Designing an antibody Fv against an ArsR family transcriptional regulator

An arginine on a strand of the target, an ArsR family transcriptional regulator, stands out in a site rich in acidic residues and small nonpolar ones. Every structure and outcome here is computed; none comes from an experiment.

Target sequence: MIVFAEAADEPPIDALSELPPSAKLVYKVLEYDAPLTQSQLRDRTRLTKRTTRHALSILADANVVAEEVYPPDARMRQYRPVGGGIDDDPQVG

Starting Fv: VH: EVQLVESGGGVVQPGGSLRLSCVASGFTFRRYDMNWVRQAPGKGLEWVAFVYFRSSKKYYAESVRGRFTISRDDSKNTVFLQMDSLRPEDTAIYYCAKSLGYIRGRWLYHVFDHWGQGTLVTVSS VL: QSALTQPASVSGSPGQSITISCTGTSSDVEYLYAASWYRQHPGEAPKAIIFDVSKRPSGISNRFSGSKFGNTASLTISGLQAEDEADYYCAALGKNNETLFGGGTKVTVL

Backbone model:
């Protein structure tokens, strides 16, 4: 069961409760220090490159982390907790 | 409906200080990034400062770095701009702007979907 | 000099289509990432009319359309009307986490 936070709220606690420890750790670090690149996450969590990528994939699938371009180098990505917004296309008038 | 109401503008001498406030309503303020954008008389738009939601990270235009401080108080739905060491070239209408946020798996913090009506800051002798 | 170049003015007659260009340089912007457009009538605050290159906020007429080719974003206004007379600004993300605005284009309806 996927519990979807309403646009105004924190991610629901149920969405995080079933995650592996590495994904919970990554999410906690993002709550404090986002946005962070994968490299910055590895530095803070001491997780391996593979574990960090896997954790982010899990968090993205759970719709609790968003990816954005890393402005200093557009080939890279940085990550942050999902905030407000719309999962669907914006309305067109 | 989203509303952003700026206040705190006025006339001040060079070297002086002002504190701008922007009170937000109609959306969950604590989940959105907030910006200040200014427009000098007869000129174009210039982004000034940006603060992430739930984060200590802040960004400033080079023209104001070291003199202006953006901050937010999520309990009051308010974003602030503390302006110190003001100069005549800081004279402008200052707009509060809300970042768009999350769309289609992307975070578009540099897109401003709602703007206030602005508050005028005049720096002159 | 603006990192995003727009023509200073564009004019057209009622009913015509006009296009405003916005071109970034490779040295100042990584890309025209999620380019946006803002309309400003005299004495009013800017209003978003296009975001993410081609999307319209709710309440914006489908006469407004956006596109991008290479490092140039374009705003097209079809069926030009008197109320379209305004200043138009493009915006994009800069390398230092800043939002970069174009210099603005004054649209005149003849």
């Amino acid at each position: 069961m996927i519990v979807f936070a309403e646009a105004a709220d924190e991610p629901p606690i149920d969405a995080l409760s079933e995650l592996p420890p590495s994904a919970k750790l990554v999410y906690k670090v993002l709550e404090y220090d986002a946005p962070l690149t994968q490299s910055q996450l590895r530095d803070r969590t001491r997780l391996t490159k593979r574990t960090t990528r896997h954790a982010l994939s899990i968090l993205a699938d759970a719709n609790v982390v968003a990816e954005e371009v890393y402005p200093p180098d557009a080939r890279m990505r940085q990550y942050r907790p999902v905030g407000g917004g719309i999962d669907d296309d914006p309305q067109v008038g | 409906e989203v509303q952003l109401v700026e206040s705190g503008g006025g006339v001040v001498q060079p070297g002086g200080s002002l504190r701008l406030s922007c009170v937000a309503s109609g959306f969950t303020f604590r989940r959105y990034d907030m910006n200040w954008v200014r427009q000098a008389p007869g000129k174009g738009l210039e982004w000034v400062a940006f603060v992430y939601f739930r984060s200590s990270k802040k960004y400033y235009a080079e023209s104001v770095r070291g003199r202006f401080t953006i901050s937010r108080d999520d309990s009051k739905n308010t974003v602030f701009l503390q302006m110190d060491s003001l100069r005549p070239e800081d004279t402008a209408i200052y707009y509060c702007a809300k970042s768009l946020g999350y769309i289609r798996g992307r975070w578009l913090y540099h897109v401003f979907d709602h703007w206030g009506q602005g508050t005028l800051v005049t720096v002159s002798s | 000099q603006s990192a995003l170049t727009q023509p200073a003015s564009v004019s057209g007659s009622p009913g015509q289509s006009i296009t405003i260009s916005c071109t970034g340089t490779s040295s100042d912007v990584e890309y025209l990432y999620a380019a946006s457009w803002y309309r400003q009538h005299p004495g009013e605050a800017p209003k978003a009319i296009i975001f993410d290159v081609s999307k319209r906020p709710s309440g914006i007429s489908n006469r407004f359309s956006g596109s991008k080719f290479g490092n140039t974003a374009s705003l097209t206004i079809s069926g030009l009307q008197a109320e379209d007379e305004a200043d138009y600004y493009c915006a994009a993300l800069g390398k230092n986490n800043e939002t970069l605005f174009g210099g603005g284009t004054k649209v005149t309806v003849l």

Numbering runs sequentially along each chain, not by an antibody scheme. Binder residues are marked heavy or light, and all others belong to the target. At the start, that arginine, R80, forms a salt bridge with heavy D33 and lies against heavy Y52, heavy F53 and heavy W107.

Trial 1. By your best estimate, does heavy I103E strengthen, weaken or preserve binding? Prediction: It strengthens binding, and the swap is kept. The old CDR-H3 isoleucine only grazes I86, and the glutamate only grazes F4, so local contacts explain little. The gain may come from a shifted pose, in which heavy Y52 hydrogen-bonds to Q78, heavy R54 bonds to the E31 backbone and heavy W107 meets V82, although contacts with G83 and G84 are lost.

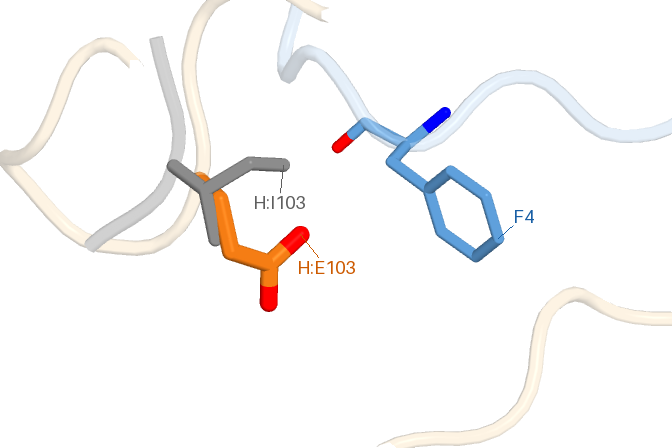
Heavy I103E near target F4, with the old side chain in gray, the new one in orange and the target in blue. Throughout, dashed lines are the polar contacts of just the one model drawn; the text goes by what most predictions agree on, which may be fewer bonds.

Trial 2. How do heavy F53Y, heavy L100G, light L93G and light K95V alter the interaction? Prediction: It is greatly diminished, and the running best stands. Beforehand, heavy F53 rests against A34, R80 and P81, heavy L100 against F4, and light L93 against V69 and P71. The variant has no reliable pose. Replacing two leucines with glycine plausibly costs nonpolar packing, but no single swap can be blamed.

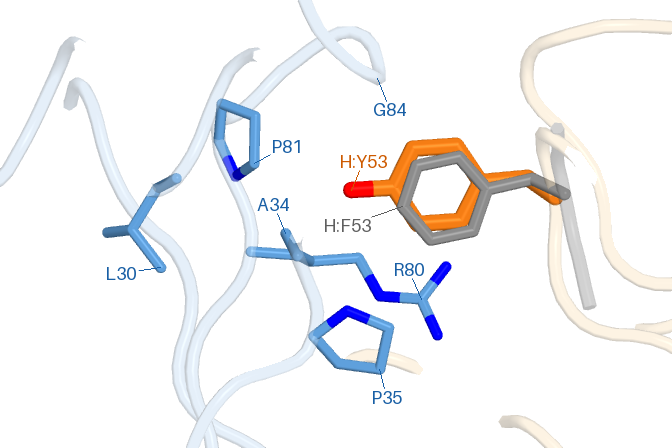
Heavy F53Y with target A34, P35, R80 and P81.

Trial 3. What do heavy R106G, heavy W107F, heavy Y109N and light L93S do to the interaction? Prediction: They loosen it severely and are dropped. In the running best, heavy W107 covers A66, R80 and V82, while heavy Y109 lies on E68 and V69 and bonds to the V69 backbone. The variant cannot be placed with confidence. All four side chains shrink, which may leave this strand surface poorly covered.

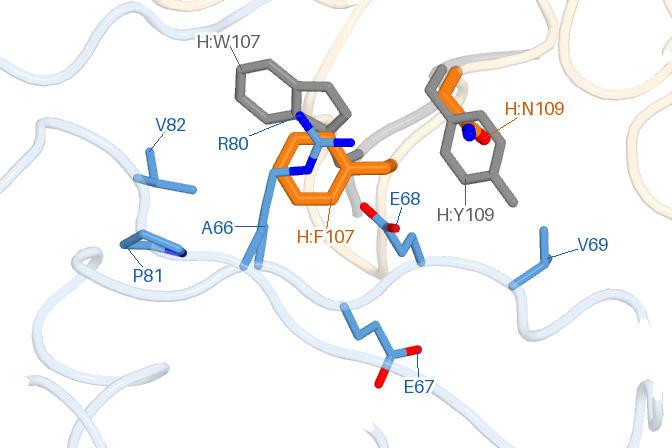
Heavy W107F and heavy Y109N overlaid on the earlier pose, with target A66, E68, V69, R80 and V82.

Trial 4. Assume heavy D33P, light F51S, light P57A and light N97T are introduced. Does binding drop? Prediction: Yes, sharply, so none is kept. Proline cannot reproduce the salt bridge from heavy D33 to R80, a likely cost. However, light F51 on F4 and light N97 on P71 also change, and no dependable pose emerges to help tell the effects apart.

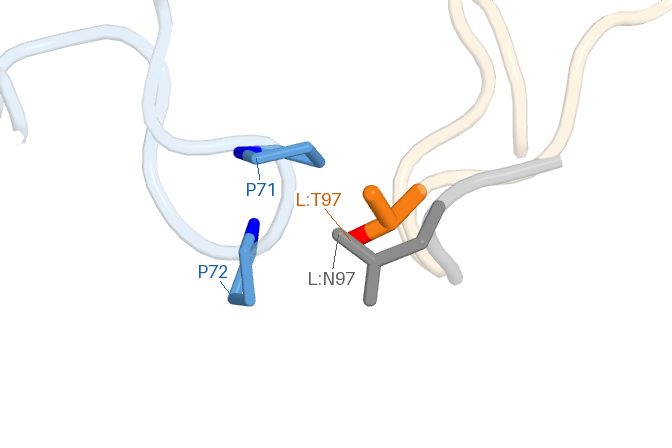
Light N97T overlaid on the earlier pose, beside target P71 and P72.

Trial 5. Does light N97W undermine what the running best already does well? Prediction: No, it builds on it and is carried forward. The CDR-L3 asparagine contacts only P71, whereas tryptophan spreads across Y70, P71 and P72. A broad aromatic face suits proline and tyrosine rings, and this apparently outweighs contacts with N63 and I2 lost as the pose moves.

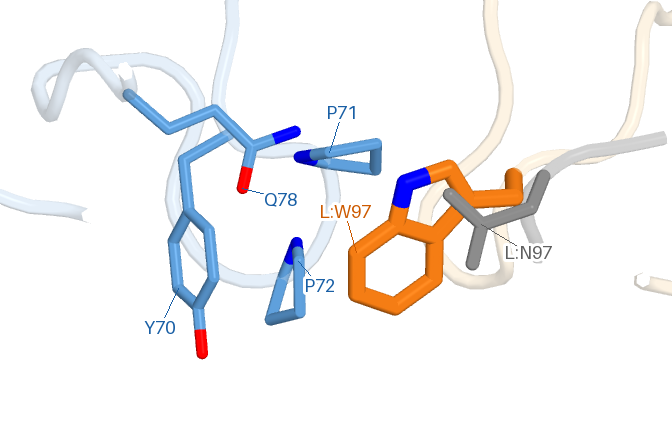
Light N97W with target Y70, P71 and P72.

Trial 6. Is the effect of light W97I on affinity positive, negative or null? Prediction: About null, so tryptophan stays. Isoleucine keeps P71 and P72 but gives up Y70. Elsewhere contacts are traded, with heavy Y52 and heavy Y59 reaching P71 as light L93 leaves it. Nonpolar bulk against the prolines seems to matter more here than aromaticity.

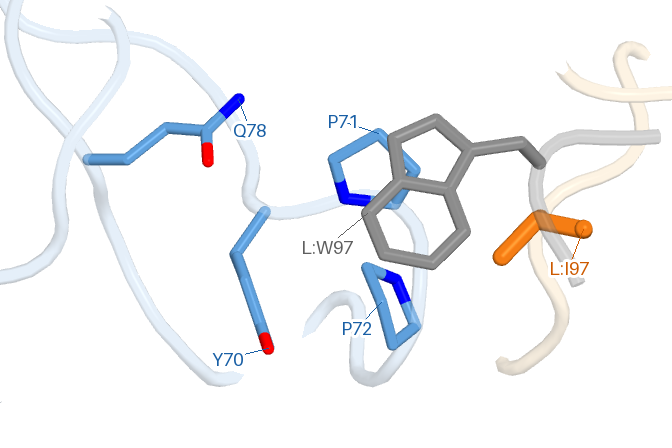
Light W97I with target Y70, P71 and P72.

Trial 7. Would you expect light R56K to strengthen, weaken or preserve binding? Prediction: It roughly preserves binding and is not adopted. This CDR-L2 position has no lasting contact with the target in either form, and its positive charge is conserved. New contacts from heavy F53 to A34 and from heavy Y102 to N63 bring no clear benefit.

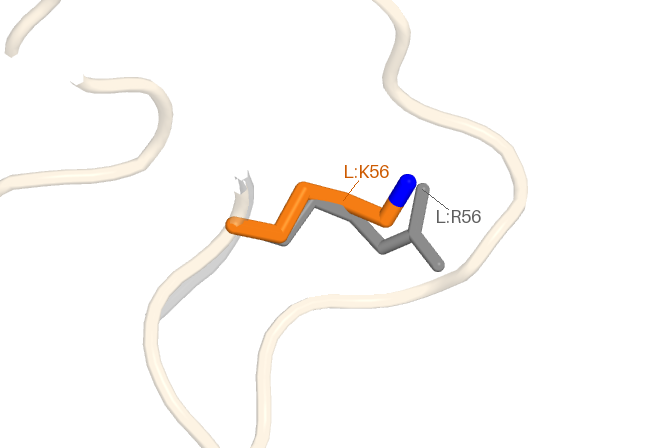
Light R56K, with no target residue near enough to draw.

Trial 8. How do heavy Y102V, light Y33K, light A34Y and light K95R alter the interaction? Prediction: It is enhanced, and all four enter the running best. Heavy V102 keeps the tyrosine's contact with A66 and adds V82, a good nonpolar match. Light K33 lets go of V69, but light Y34 takes over there and hydrogen-bonds to R77. Light R95, like the lysine, only skims P71 and P72. Heavy K57 and heavy W107 also gain bonds to the backbones of P35 and P81, respectively. The credit belongs to the group.

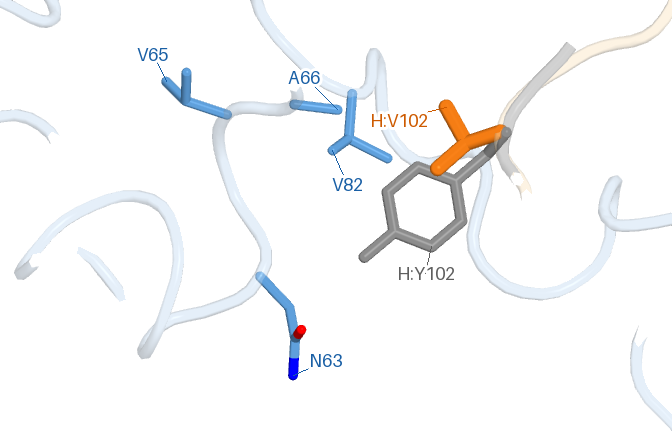
Heavy Y102V with target N63, V65, A66 and V82.

Trial 9. What do heavy Y52W, light F51W, light P57S and light G94P do to the interaction? Prediction: They loosen it and are set aside. Heavy Y52 hydrogen-bonds to E68 and Q78; tryptophan still lies against P35 and R80 but makes neither bond. Losing the hydroxyl is a plausible cause. The light-chain swaps make little or no contact, yet may contribute to a shift that separates light L93 from P71 and breaks the bond from heavy K57 to P35.

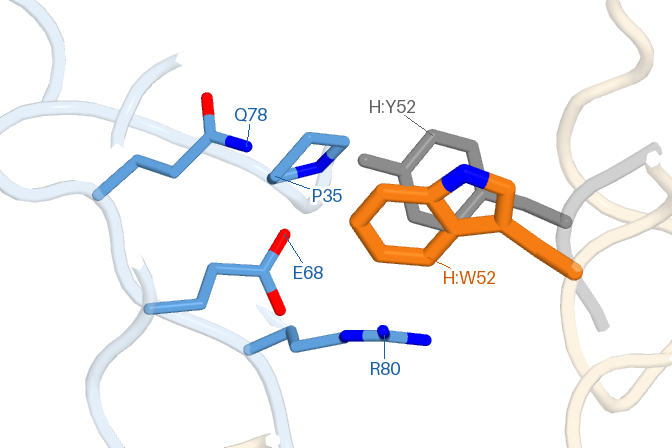
Heavy Y52W with target P35, E68, Q78 and R80.

Trial 10. Suppose heavy Y109H, light S58P, light G94P and light N96D are introduced. Does binding drop? Prediction: Yes, steeply, and the running best is unchanged. Heavy H109 contacts and hydrogen-bonds to E68 but loses the tyrosine's packing and backbone bond at V69. Light L93 also leaves P71. Poorer coverage of this nonpolar patch may be responsible, although the two new prolines could also distort their loops.

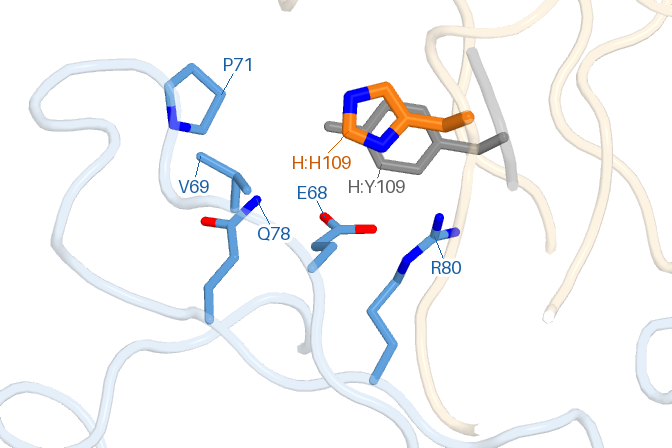
Heavy Y109H with target E68, V69 and P71.

Trial 11. Does heavy K57D undermine what the running best does well? Prediction: Yes, it undermines binding, so lysine stays. The CDR-H2 lysine lies along P35 and donates a hydrogen bond to its backbone. Aspartate is shorter, cannot donate that bond and merely brushes A34 and P35. Its negative charge may also be unwelcome near the target's own D33.

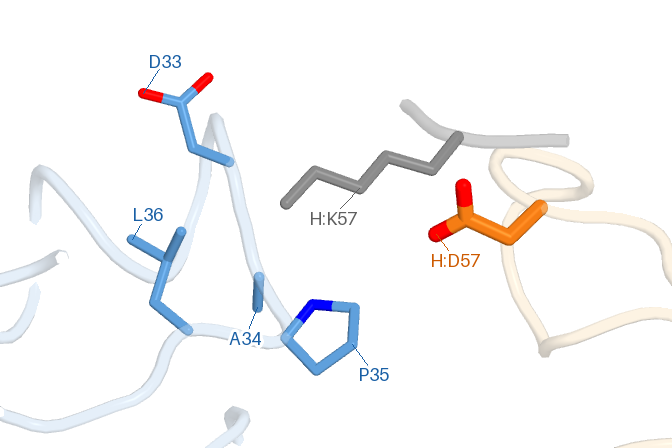
Heavy K57D with target D33, A34, P35 and L36.

Trial 12. Is the effect of light L93F on affinity positive, negative or null? Prediction: Essentially null, and leucine is retained. Phenylalanine keeps the contacts with V69 and P71 and extends to A74. Leucine apparently supplies the useful packing already, so a wider footprint need not mean a better design.

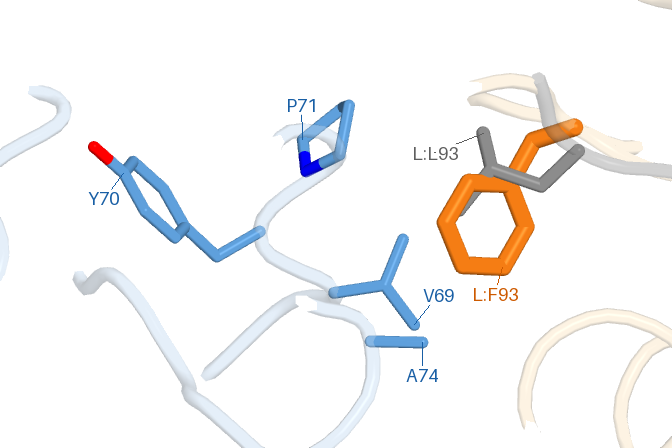
Light L93F with target V69, P71 and A74.

Trial 13. By your estimate, do heavy D33S, heavy L100D, light Y31L and light R95W strengthen, weaken or preserve binding? Prediction: They weaken it greatly and are discarded. No trustworthy pose results. Serine lacks the charge that pairs heavy D33 with R80, and leucine lacks the hydroxyl with which light Y31 can bond to the P71 and P72 backbones. Suspicion again falls on the salt bridge, though its loss is not isolated.

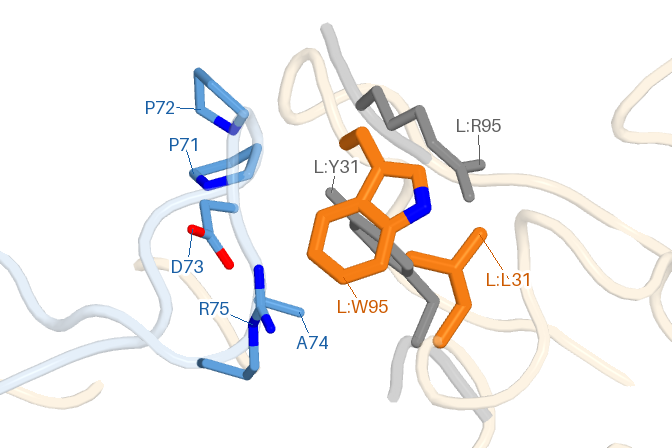
Light Y31L and light R95W overlaid on the earlier pose, with target P71, P72 and A74.

Trial 14. How do heavy E103I, heavy G105L, heavy Y109F and light Y31N alter the interaction? Prediction: It is enhanced, and this becomes the running best. Heavy I103, the starting residue restored, reaches V92 where glutamate had no stable partner. Heavy L105 keeps the backbone pairing with E67 and adds packing on A60 and N63. Heavy F109 loses the bond to the V69 backbone but covers P71 as well as E68 and V69. Heavy Y32 and the heavy V102 backbone also gain bonds to D88. Together these gains seem to outweigh the loss of light Y31's contacts and of heavy K57's hold on P35.

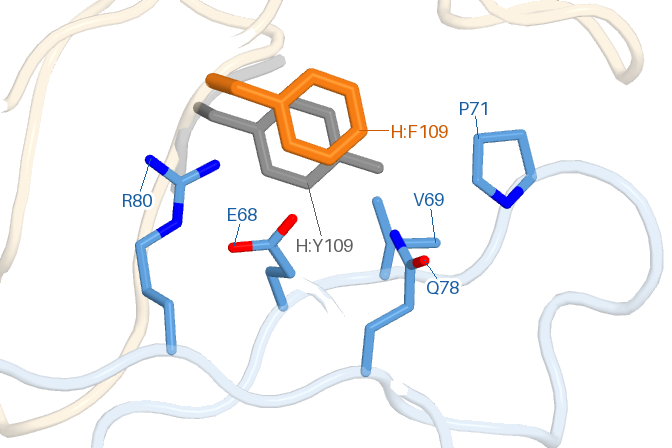
Heavy Y109F with target E68, V69 and P71.

Trial 15. What does heavy F109L do to the interaction? Prediction: It loosens it drastically, so phenylalanine stays. The ring spans E68, V69 and P71, whereas the leucine variant finds no convincing pose. Since both tyrosine and phenylalanine serve here, this lone swap suggests that a broad, flat ring is needed and that hydrophobicity alone is insufficient.

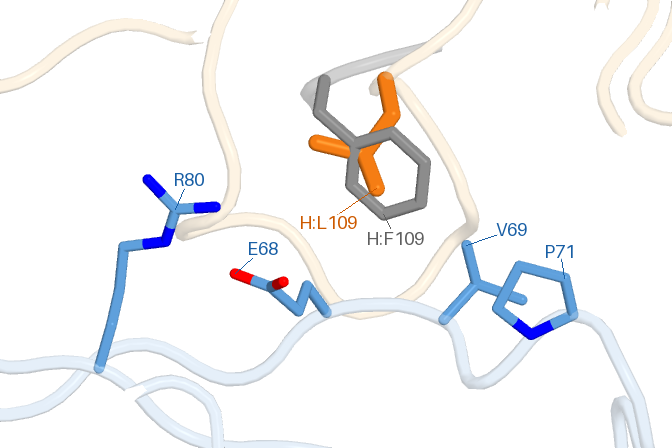
Heavy F109L overlaid on the earlier pose, with target E68, V69 and P71.

Trial 16. Assume heavy G101R is introduced. Does binding drop? Prediction: Yes, by a wide margin, and glycine is retained. The glycine backbone hydrogen-bonds to D88. Arginine might seem a natural partner for that acid, but the variant cannot be reliably positioned. There may be no room for a long side chain, or CDR-H3 may need glycine's backbone freedom.

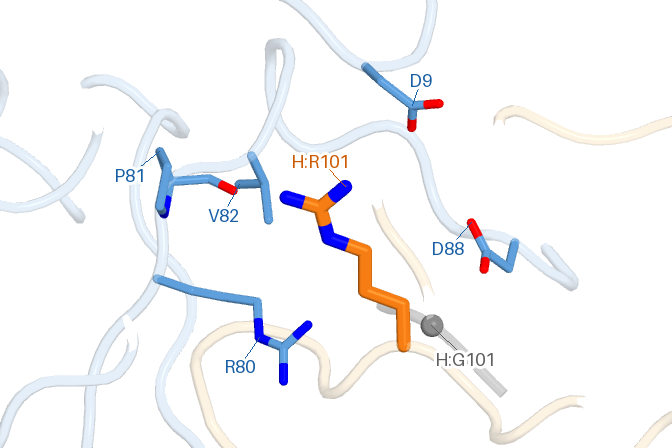
Heavy G101R overlaid on the earlier pose, with target R80, V82 and D88.

Trial 17. Does heavy K57W undermine what the running best does well? Prediction: Yes, severely, and it is rejected. The lysine now only grazes P35, so lost contacts do not explain why the variant lacks a credible pose. Tryptophan may crowd this edge. Given the aspartate result, a slender, positive side chain seems preferred.

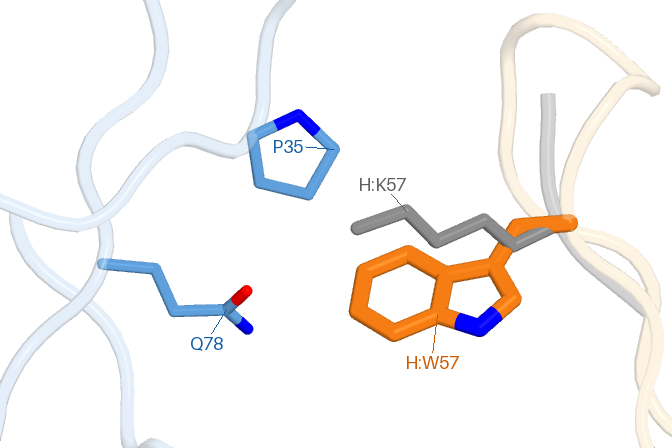
Heavy K57W overlaid on the earlier pose, with target P35 and Q78.

The best design overall comes from trial 14. It has a confidently modelled interface and is predicted to bind far better than the start. It carries heavy Y102V, G105L and Y109F, together with light Y31N, Y33K, A34Y, K95R and N97W.

Final Fv: VH: EVQLVESGGGVVQPGGSLRLSCVASGFTFRRYDMNWVRQAPGKGLEWVAFVYFRSSKKYYAESVRGRFTISRDDSKNTVFLQMDSLRPEDTAIYYCAKSLGVIRLRWLFHVFDHWGQGTLVTVSS VL: QSALTQPASVSGSPGQSITISCTGTSSDVENLKYASWYRQHPGEAPKAIIFDVSKRPSGISNRFSGSKFGNTASLTISGLQAEDEADYYCAALGRNWETLFGGGTKVTVL

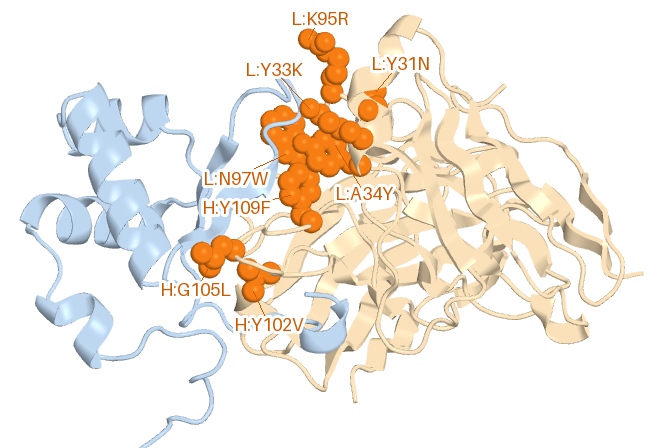
The final complex, with the target in pale blue, the binder in pale orange and side chains that differ from the start as orange spheres.

Around target R80, the predictions favor an acid at heavy 33, aromatic rings at heavy 53 and heavy 107, and a tyrosine at heavy 52 to bond with Q78, although this evidence comes from grouped swaps. Along target E68 to P72, they favor a six-membered aromatic ring at heavy 109 and sizeable nonpolar residues at light 93 and light 97, where aliphatic and aromatic side chains do about equally well. The best model also places light Y34 on V69 and aliphatic residues at heavy 102, 103 and 105 against V82, V92 and A60, while the CDR-H3 backbone bonds to E67 and D88.

The predictions argue against leucine at heavy 109, arginine in place of heavy G101, and aspartate or tryptophan in place of heavy K57. With less certainty, they also discourage giving up the salt bridge to R80 or shrinking several packing residues at once.